A binder for this site on a glutathione S-transferase from weevils (Curculionidae) has to meet two kinds of chemistry at once. The largely helical surface mixes acidic and basic side chains with exposed leucine, valine and tyrosine. Covering nonpolar groups is generally favorable, but taking water away from the charges beside them carries a cost unless they gain suitable partners. All structures here were predicted, and every statement about binding rests on a computed assessment of those interfaces rather than on measurement.

Target sequence: MGKKLYITLGSPPVNAVLMAAKAFNIYLDLHELDFSKQENYSEWYLKINPTSTVPALDDEGFIVWDSHSILVYLQEKYGKDTDLYPKDLKEKLKILQFLNFDCGMLFRRMGDCLRPIFYDDQKNFDPKTLERAKSSYIILERILKQDKFVAGADLSIADISVFATMIAQNAFMPIDEQEFPCLKKWYSHLKSFDFYDAALEGEVALKNGLRIKLEDY

Starting minibinder, 65 residues: MRREDEDEDFLERLRRLAEDLRYRDPEERKRRLAALLAAYIAANPDSPVGPDGPLFERAIAVVRF

Folding the sequences together gives this model.
């Protein structure tokens, strides 16, 4: 049976789980859903994840969704050799607050740029959504001036989650080193880890999908 | 401007991905690696990794491995 992850390539929360699994040396059996045929709304999938979203993890009958819950689950159950979500309450809460920040602000702002292009046939980015997405870089630059990683001195699942969101945003809004030197340094540092390899297929799929949607032909 | 180390980094990651997929079905592995390479070339038309570039044979060797 093993550990099955329901995915679509290019999804930032999916990339976060794939990178975390690599960092924890966990094998996940991937089941790609066909969103173009609305398979995520099929009766069988809604029994697994009623929110119709990916990722969802099936660990020998135990179902976990969303990506942040999956990241915590993978660390707590399988991540004994790599501590990216420590047991100390204060450290744990700092990580949790950045996971919430990613979900509530970073991912939402990035997604507001992309969803109209992918799902509403919009042929150009909306300047107002781009402005809000760029303000996420301003906030992250401020945070990363003070700490080496988003939640403090050490790498955590918060970095993996935020990095997955930034991989997607960087695809249409490259991080400028002159404007955002600390963010760019952090981004390059995260790309240097072997776990970034697990996000490569998703990143390329997103870039290619975006190129196709924005081409005039 | 494209940096040369960007293409070398892609090839190294492609090689690592091929290693990670070693125990998968050979046709699945070839399909995923080929799709990744094709998408990279499409996104980077002037890349030395493309069909007419000096790194093409290295990229194909990885896909076939």

The starting binder presented two helices and a loop. On its first helix, F10, R13, R16 and L17 met the target between K191 and E201, while D20 paired with target K22. Loop residue R24 lay against target Y27. On the second helix, R32 paired with target E201, and L36 rested on target L200, E201 and V204.

Each trial mutated the parent, meaning the best design up to that point, and was judged against it. All mutations were in the binder.

## Trial 1: R32K

Lysine replaced the second-helix arginine that formed a salt bridge with target E201. Predicted affinity fell, and the starting design remained the parent. The variant could not be placed reliably on the target. Since lysine kept the positive charge, the longer reach or broader hydrogen-bonding end of arginine may have mattered.

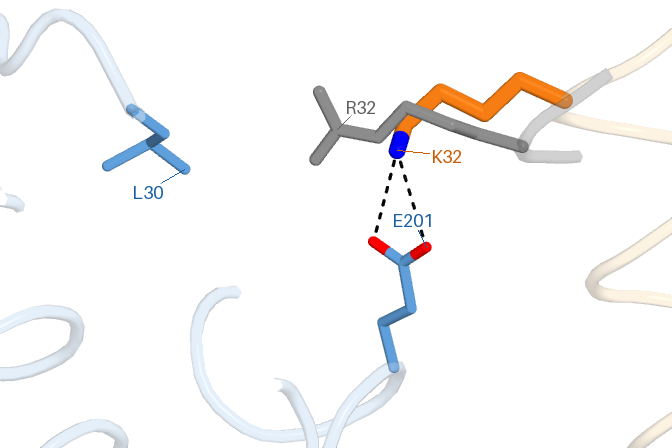
R32K is shown near target L30 and E201, with the old side chain in gray, the new one in orange and target residues in blue. In every panel, a dashed line is a polar contact in that particular model; a bond that most other predictions lack is treated as absent in the text.

## Trial 2: A39T

A39, on the second helix, only grazed target V204 and N208. With threonine there, the binder was predicted to bind much more tightly, and this variant became the parent.

T39 sat against both residues, suggesting that its larger, branched side chain filled space that alanine had left open. The first helix adjusted too. Binder R13 gained contact with target L200 and a salt bridge to E203, and moved its hydrogen bond from the backbone of target K191 to that of Y196. Binder R16 lost its close packing with target D197.

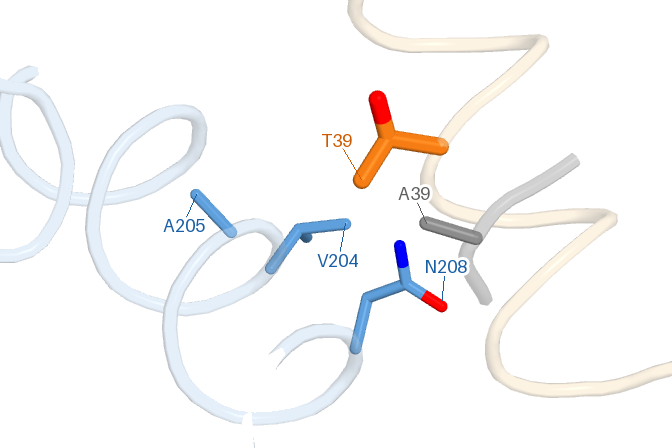
A39T is shown with target V204, A205 and N208.

## Trial 3: R32N

Binder R32, still paired with target E201, was changed to asparagine. The mutation was predicted to be very harmful and was dropped. No dependable binding arrangement emerged. Short and neutral, asparagine could not reproduce the salt bridge, a plausible cause of the loss.

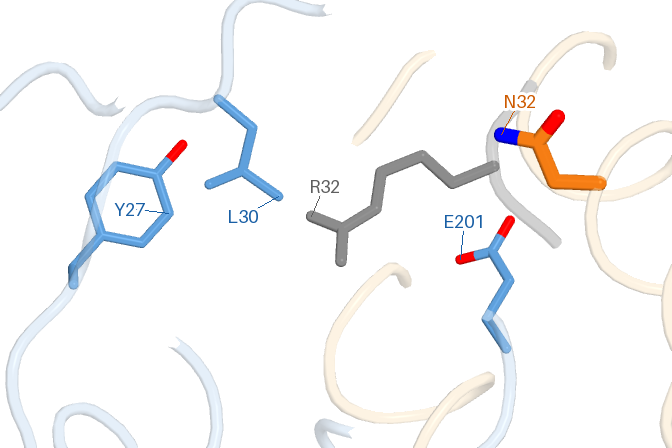
R32N is shown with target Y27, L30 and E201.

## Trial 4: E4L+R24S

Leucine replaced E4, a first-helix residue without a consistent target partner, and serine replaced R24, which lay against target Y27. Together they were expected to reduce affinity, so neither was kept. L4 found no partner either, and S24 only brushed the tyrosine. The diminished loop contact may have contributed, but neither mutation was tried alone.

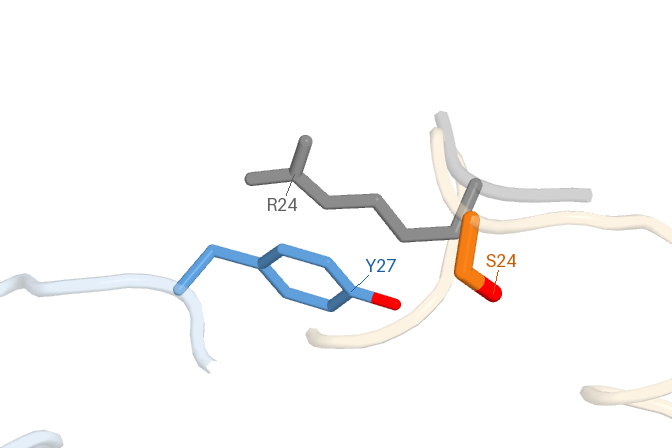
The R24S mutation of this pair is shown with target Y27.

## Trial 5: R32Y

Tyrosine took the place of the arginine bridging to target E201. Predicted affinity fell sharply, and the parent stood. Once more the binder's placement was uncertain. With lysine, asparagine and tyrosine all faring worse, position 32 seemed to need arginine's particular combination of charge and shape.

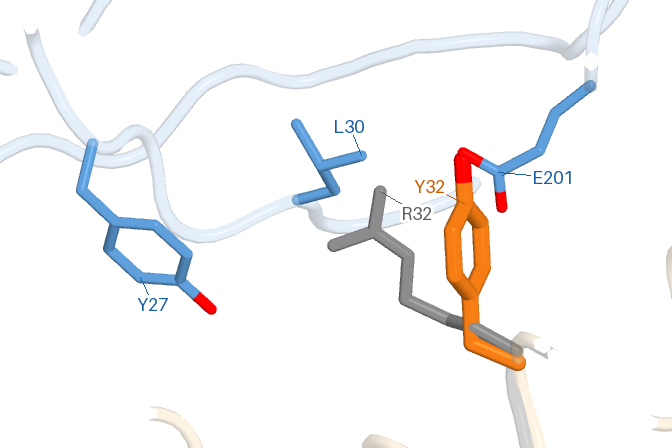
R32Y, laid onto the parent's pose, is shown with target Y27, L30 and E201.

## Trial 6: R24D+P48L

Two loop residues changed: R24, resting on target Y27, became aspartate, and P48, which had no lasting target contact, became leucine. The variant was predicted to bind more weakly and was set aside.

Neither new residue engaged the target consistently. Binder R13 lost its salt bridge to target E203 and returned its hydrogen bond from Y196 to K191, while binder R32 settled against target E201. These shifts did not reveal which mutation was responsible.

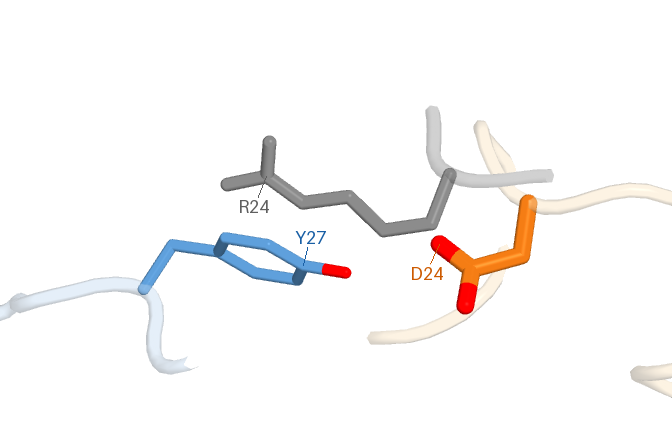
The R24D mutation of this pair is shown with target Y27.

## Trial 7: R24D

Aspartate now replaced R24, the neighbor of target Y27, with no accompanying mutation. This was expected to reduce affinity greatly, and the parent was retained.

D24 made only glancing contact with the tyrosine. Binder R13 shifted as in trial 6 and also lost contact with target L200, although binder R16 regained its packing against target D197. Reversing the loop residue's charge may have been unfavorable at a site with several acidic groups. The loss had been smaller with P48L present, for reasons the contacts did not explain.

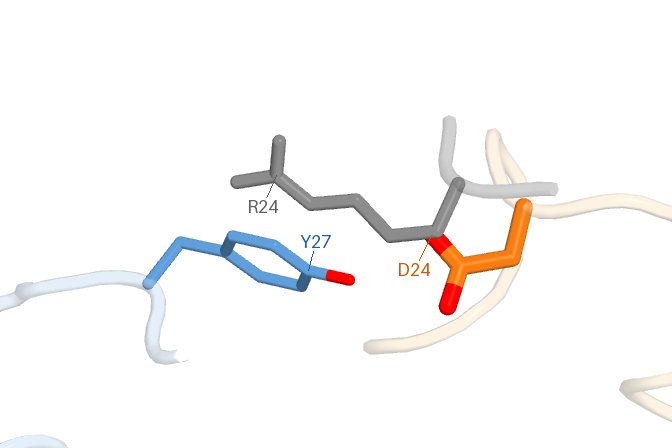
R24D is shown beside target Y27.

## Trial 8: R13W

Tryptophan replaced R13 on the first helix. The arginine had lain along target Y196, D197 and L200, formed salt bridges with D197 and E203, and hydrogen-bonded to the Y196 backbone. The mutant was predicted to bind far more weakly and was discarded.

It had no well-defined position on the target. Arginine offers a flexible hydrocarbon stem and a charged tip, and a rigid, neutral indole probably could not serve both roles.

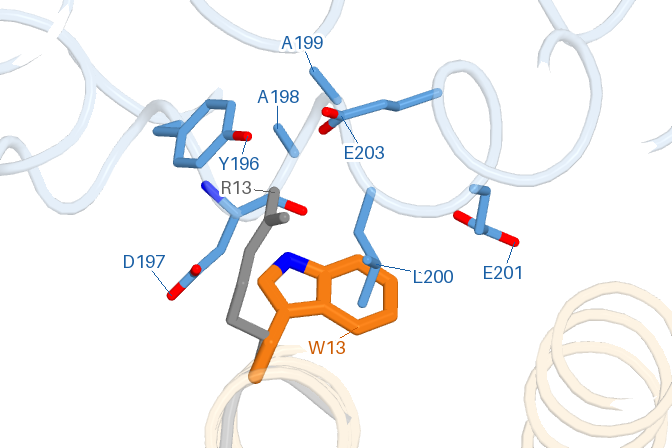
R13W, laid onto the parent's pose, is shown with target residues including Y196, D197, L200 and E203.

## Trial 9: R13W+R24M

The same replacement of R13, the partner of target D197 and E203, was combined with methionine in place of R24, which adjoined target Y27. Predicted affinity again fell steeply, leaving the parent unchanged. The modelled complex was too uncertain to supply contacts. R13W alone had been enough for a large loss, and methionine brought no evident rescue.

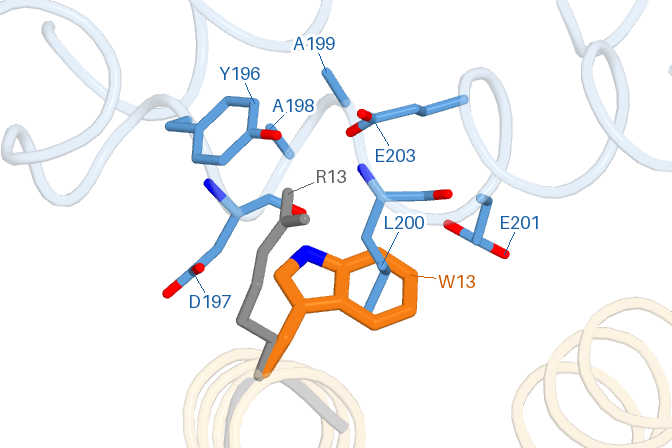
The R13W mutation of this pair is overlaid on the parent's pose near target Y196, D197, L200 and E203.

## Trial 10: A35R+A43I

Two second-helix alanines were enlarged. A35, with no regular target contact, became arginine, and A43, which touched target N208, became isoleucine. The pair was predicted to be helpful and joined A39T in a new parent.

R35 formed salt bridges with target E32 and E201, and I43 spread across target V204, K207 and N208. Binder R13 gave up target E203 and switched its hydrogen bond from Y196 to K191, while the backbone of binder A42 lost a hydrogen bond to target R211. Added charge pairing and broader packing apparently outweighed those losses, though the share due to each mutation was unknown.

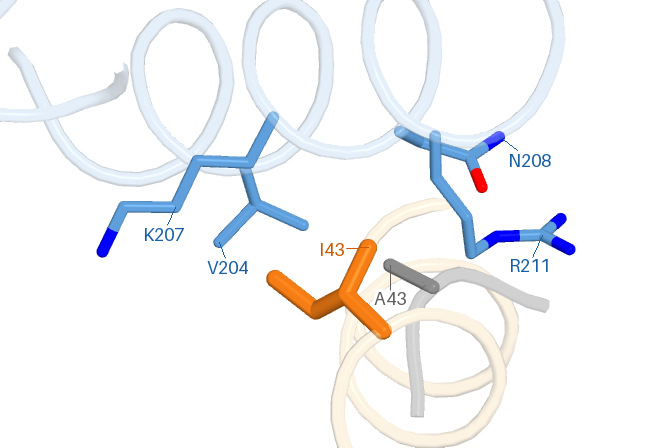
The A43I mutation of this pair is shown with target V204, K207, N208 and R211.

## Trial 11: R13V

Valine replaced R13, which in this parent lay along target Y196, D197 and L200, paired with D197 and hydrogen-bonded to the K191 backbone. The mutation was predicted to be harmful and was not adopted. V13 still touched target D197 and L200 but lost Y196 and both polar links, suggesting that nonpolar contact supplied only part of the arginine's contribution.

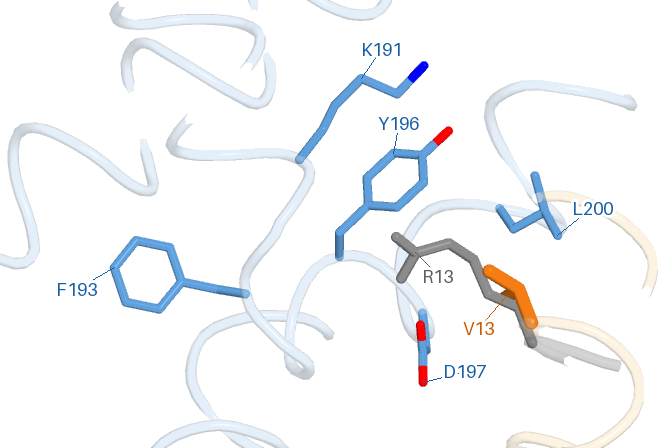
R13V is shown with target K191, F193, Y196, D197 and L200.

## Trial 12: D9E

D9, on the first helix and without a stable target contact, was lengthened to glutamate. The change was predicted to be harmless but offered no clear gain, so D9 stayed. E9 likewise remained unengaged, consistent with a conservative substitution outside the contact surface.

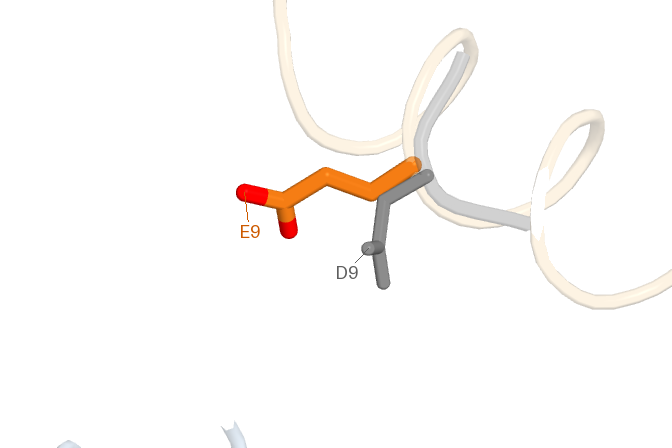
D9E is shown with no target residue close enough to be drawn.

## Trial 13: R24G

Glycine removed the side chain of R24, which now both rested on target Y27 and hydrogen-bonded to it. Predicted affinity was about the same, and the parent was kept.

G24 scarcely reached the tyrosine. However, binder R22 gained a hydrogen bond to the backbone of target N25, binder R16 paired with target D194, and binder L17 moved from target E201 to D197. Glycine's flexibility may have allowed these compensations. The arginine was thus dispensable in this parent, whereas the unfavorable variants at this position had all been made in an earlier one.

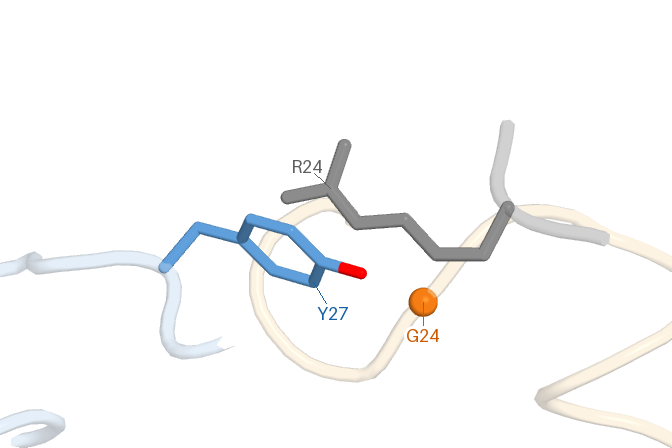
R24G is shown beside target Y27.

## Trial 14: D20H

Histidine replaced D20, the first-helix partner in a salt bridge with target K22. The variant was predicted to bind about as tightly as the parent and was not carried forward. H20 only skimmed target K22 and Y27. The lost bridge probably contributed little, as is common for ion pairs that compete with water.

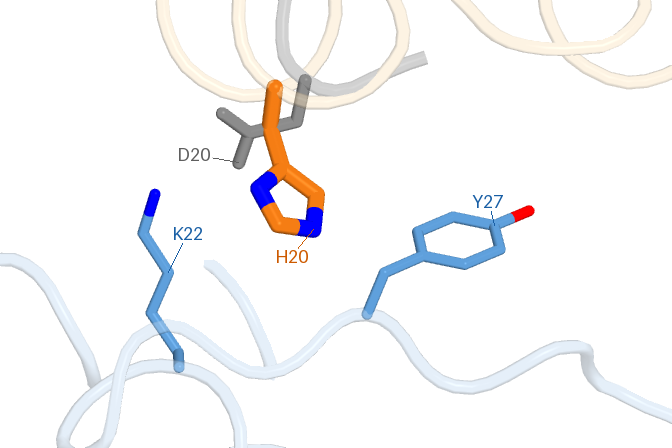
D20H is shown with target K22 and Y27.

## Trial 15: R13F+R31Y

Aromatic residues replaced two arginines. R13 had engaged target K191, Y196, D197 and L200, and R31, on the second helix, had formed a salt bridge with target E32. The combination was expected to reduce affinity substantially and was rejected.

F13 touched target D197 and L200 without the former polar links, and Y31 had no persistent partner. Binder F10 and L36 both lost contact with target L200, as did binder L17 with target E201, although binder R24 gained a salt bridge to target D29. Lost charge pairing and looser packing were likely causes, but the damage could not be assigned to either mutation.

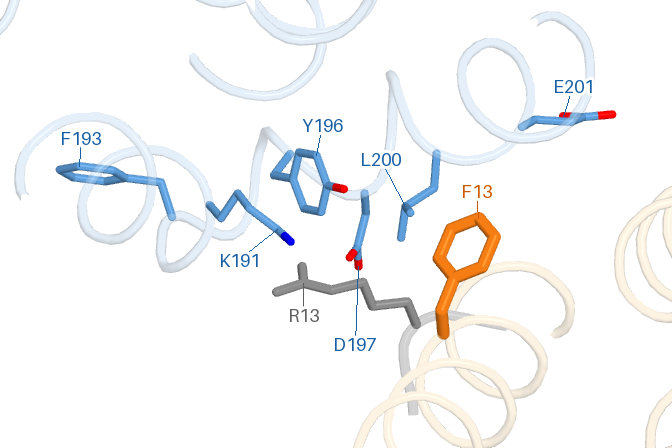
The R13F mutation of this pair is shown with target residues including K191, Y196, D197 and L200.

## Trial 16: R16Y+T39I

Tyrosine replaced R16, which paired with target D197, and isoleucine replaced T39, which sat against target V204 and N208. This pair was predicted to be strongly harmful, and the parent remained. No trustworthy bound arrangement was obtained. Loss of the salt bridge, crowding at position 39, or both could have been responsible.

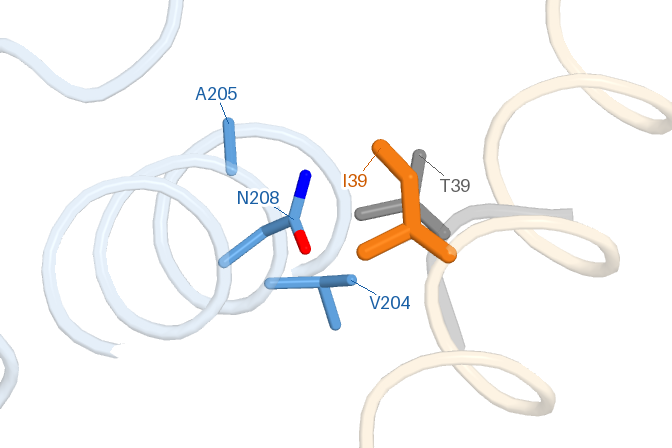
The T39I mutation of this pair is shown with target V204, A205 and N208.

## Trial 17: T39D

Aspartate was substituted for the threonine nestled against target V204 and N208. Predicted affinity hardly changed, and T39 was retained.

D39 preserved both contacts and added a hydrogen bond to target N208. The backbone of binder A42 regained its bond to target R211, while binder R35 lost its bridge to target E201 and touched target L9. Gains and losses may have cancelled, with either modestly sized polar residue able to fill the space.

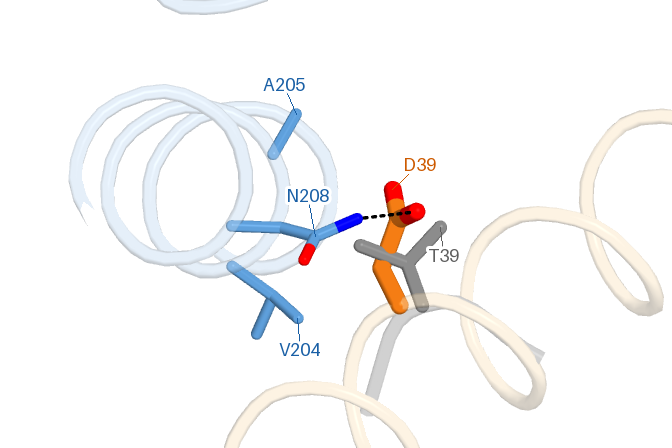
T39D is shown with target V204, A205 and N208.

## The final design and the site's preferences

The best design was the parent established in trial 10, carrying A35R+A39T+A43I. It was predicted to bind much more tightly than the starting binder, and its interface was modelled with confidence.

Final sequence: MRREDEDEDFLERLRRLAEDLRYRDPEERKRRLARLLATYIAINPDSPVGPDGPLFERAIAVVRF

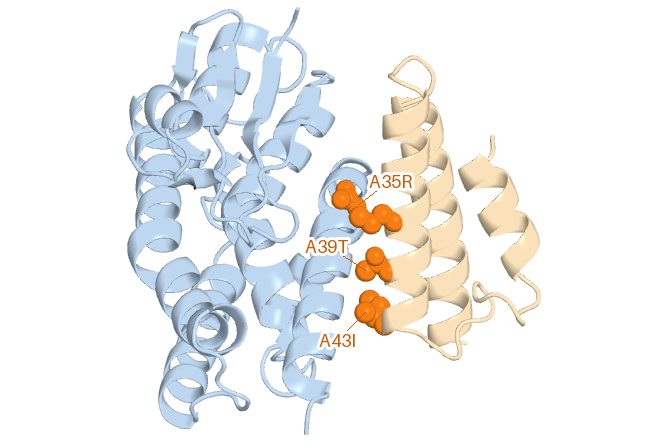
The final complex is shown with the target in pale blue, the binder in pale orange and the side chains that differ from the start as orange spheres.

The predictions favored a binder that met the target's acidic groups with arginines while covering the nonpolar surface beside them. The strongest evidence was for binder R13, against target D197 and L200, and binder R32, opposite target E201. Binder R16, R31 and R35 extended the charge pairing to target D197, E32 and E201, though none was mutated alone. Binder F10, L17 and L36 supplied nonpolar contact around target L200, E201 and V204 and were never varied.

Near target V204 and N208, the predictions preferred threonine to alanine at binder position 39, with aspartate about as good as threonine. They also favored isoleucine at position 43 together with arginine at 35. There was more latitude at binder positions 9, 20 and 24, where the final design tolerated glutamate, histidine and glycine, respectively. The changes to avoid, on these predictions, were nonpolar replacements for R13, any of the tested substitutes for R32 including lysine, aspartate at position 24, and the combinations R13F+R31Y and R16Y+T39I.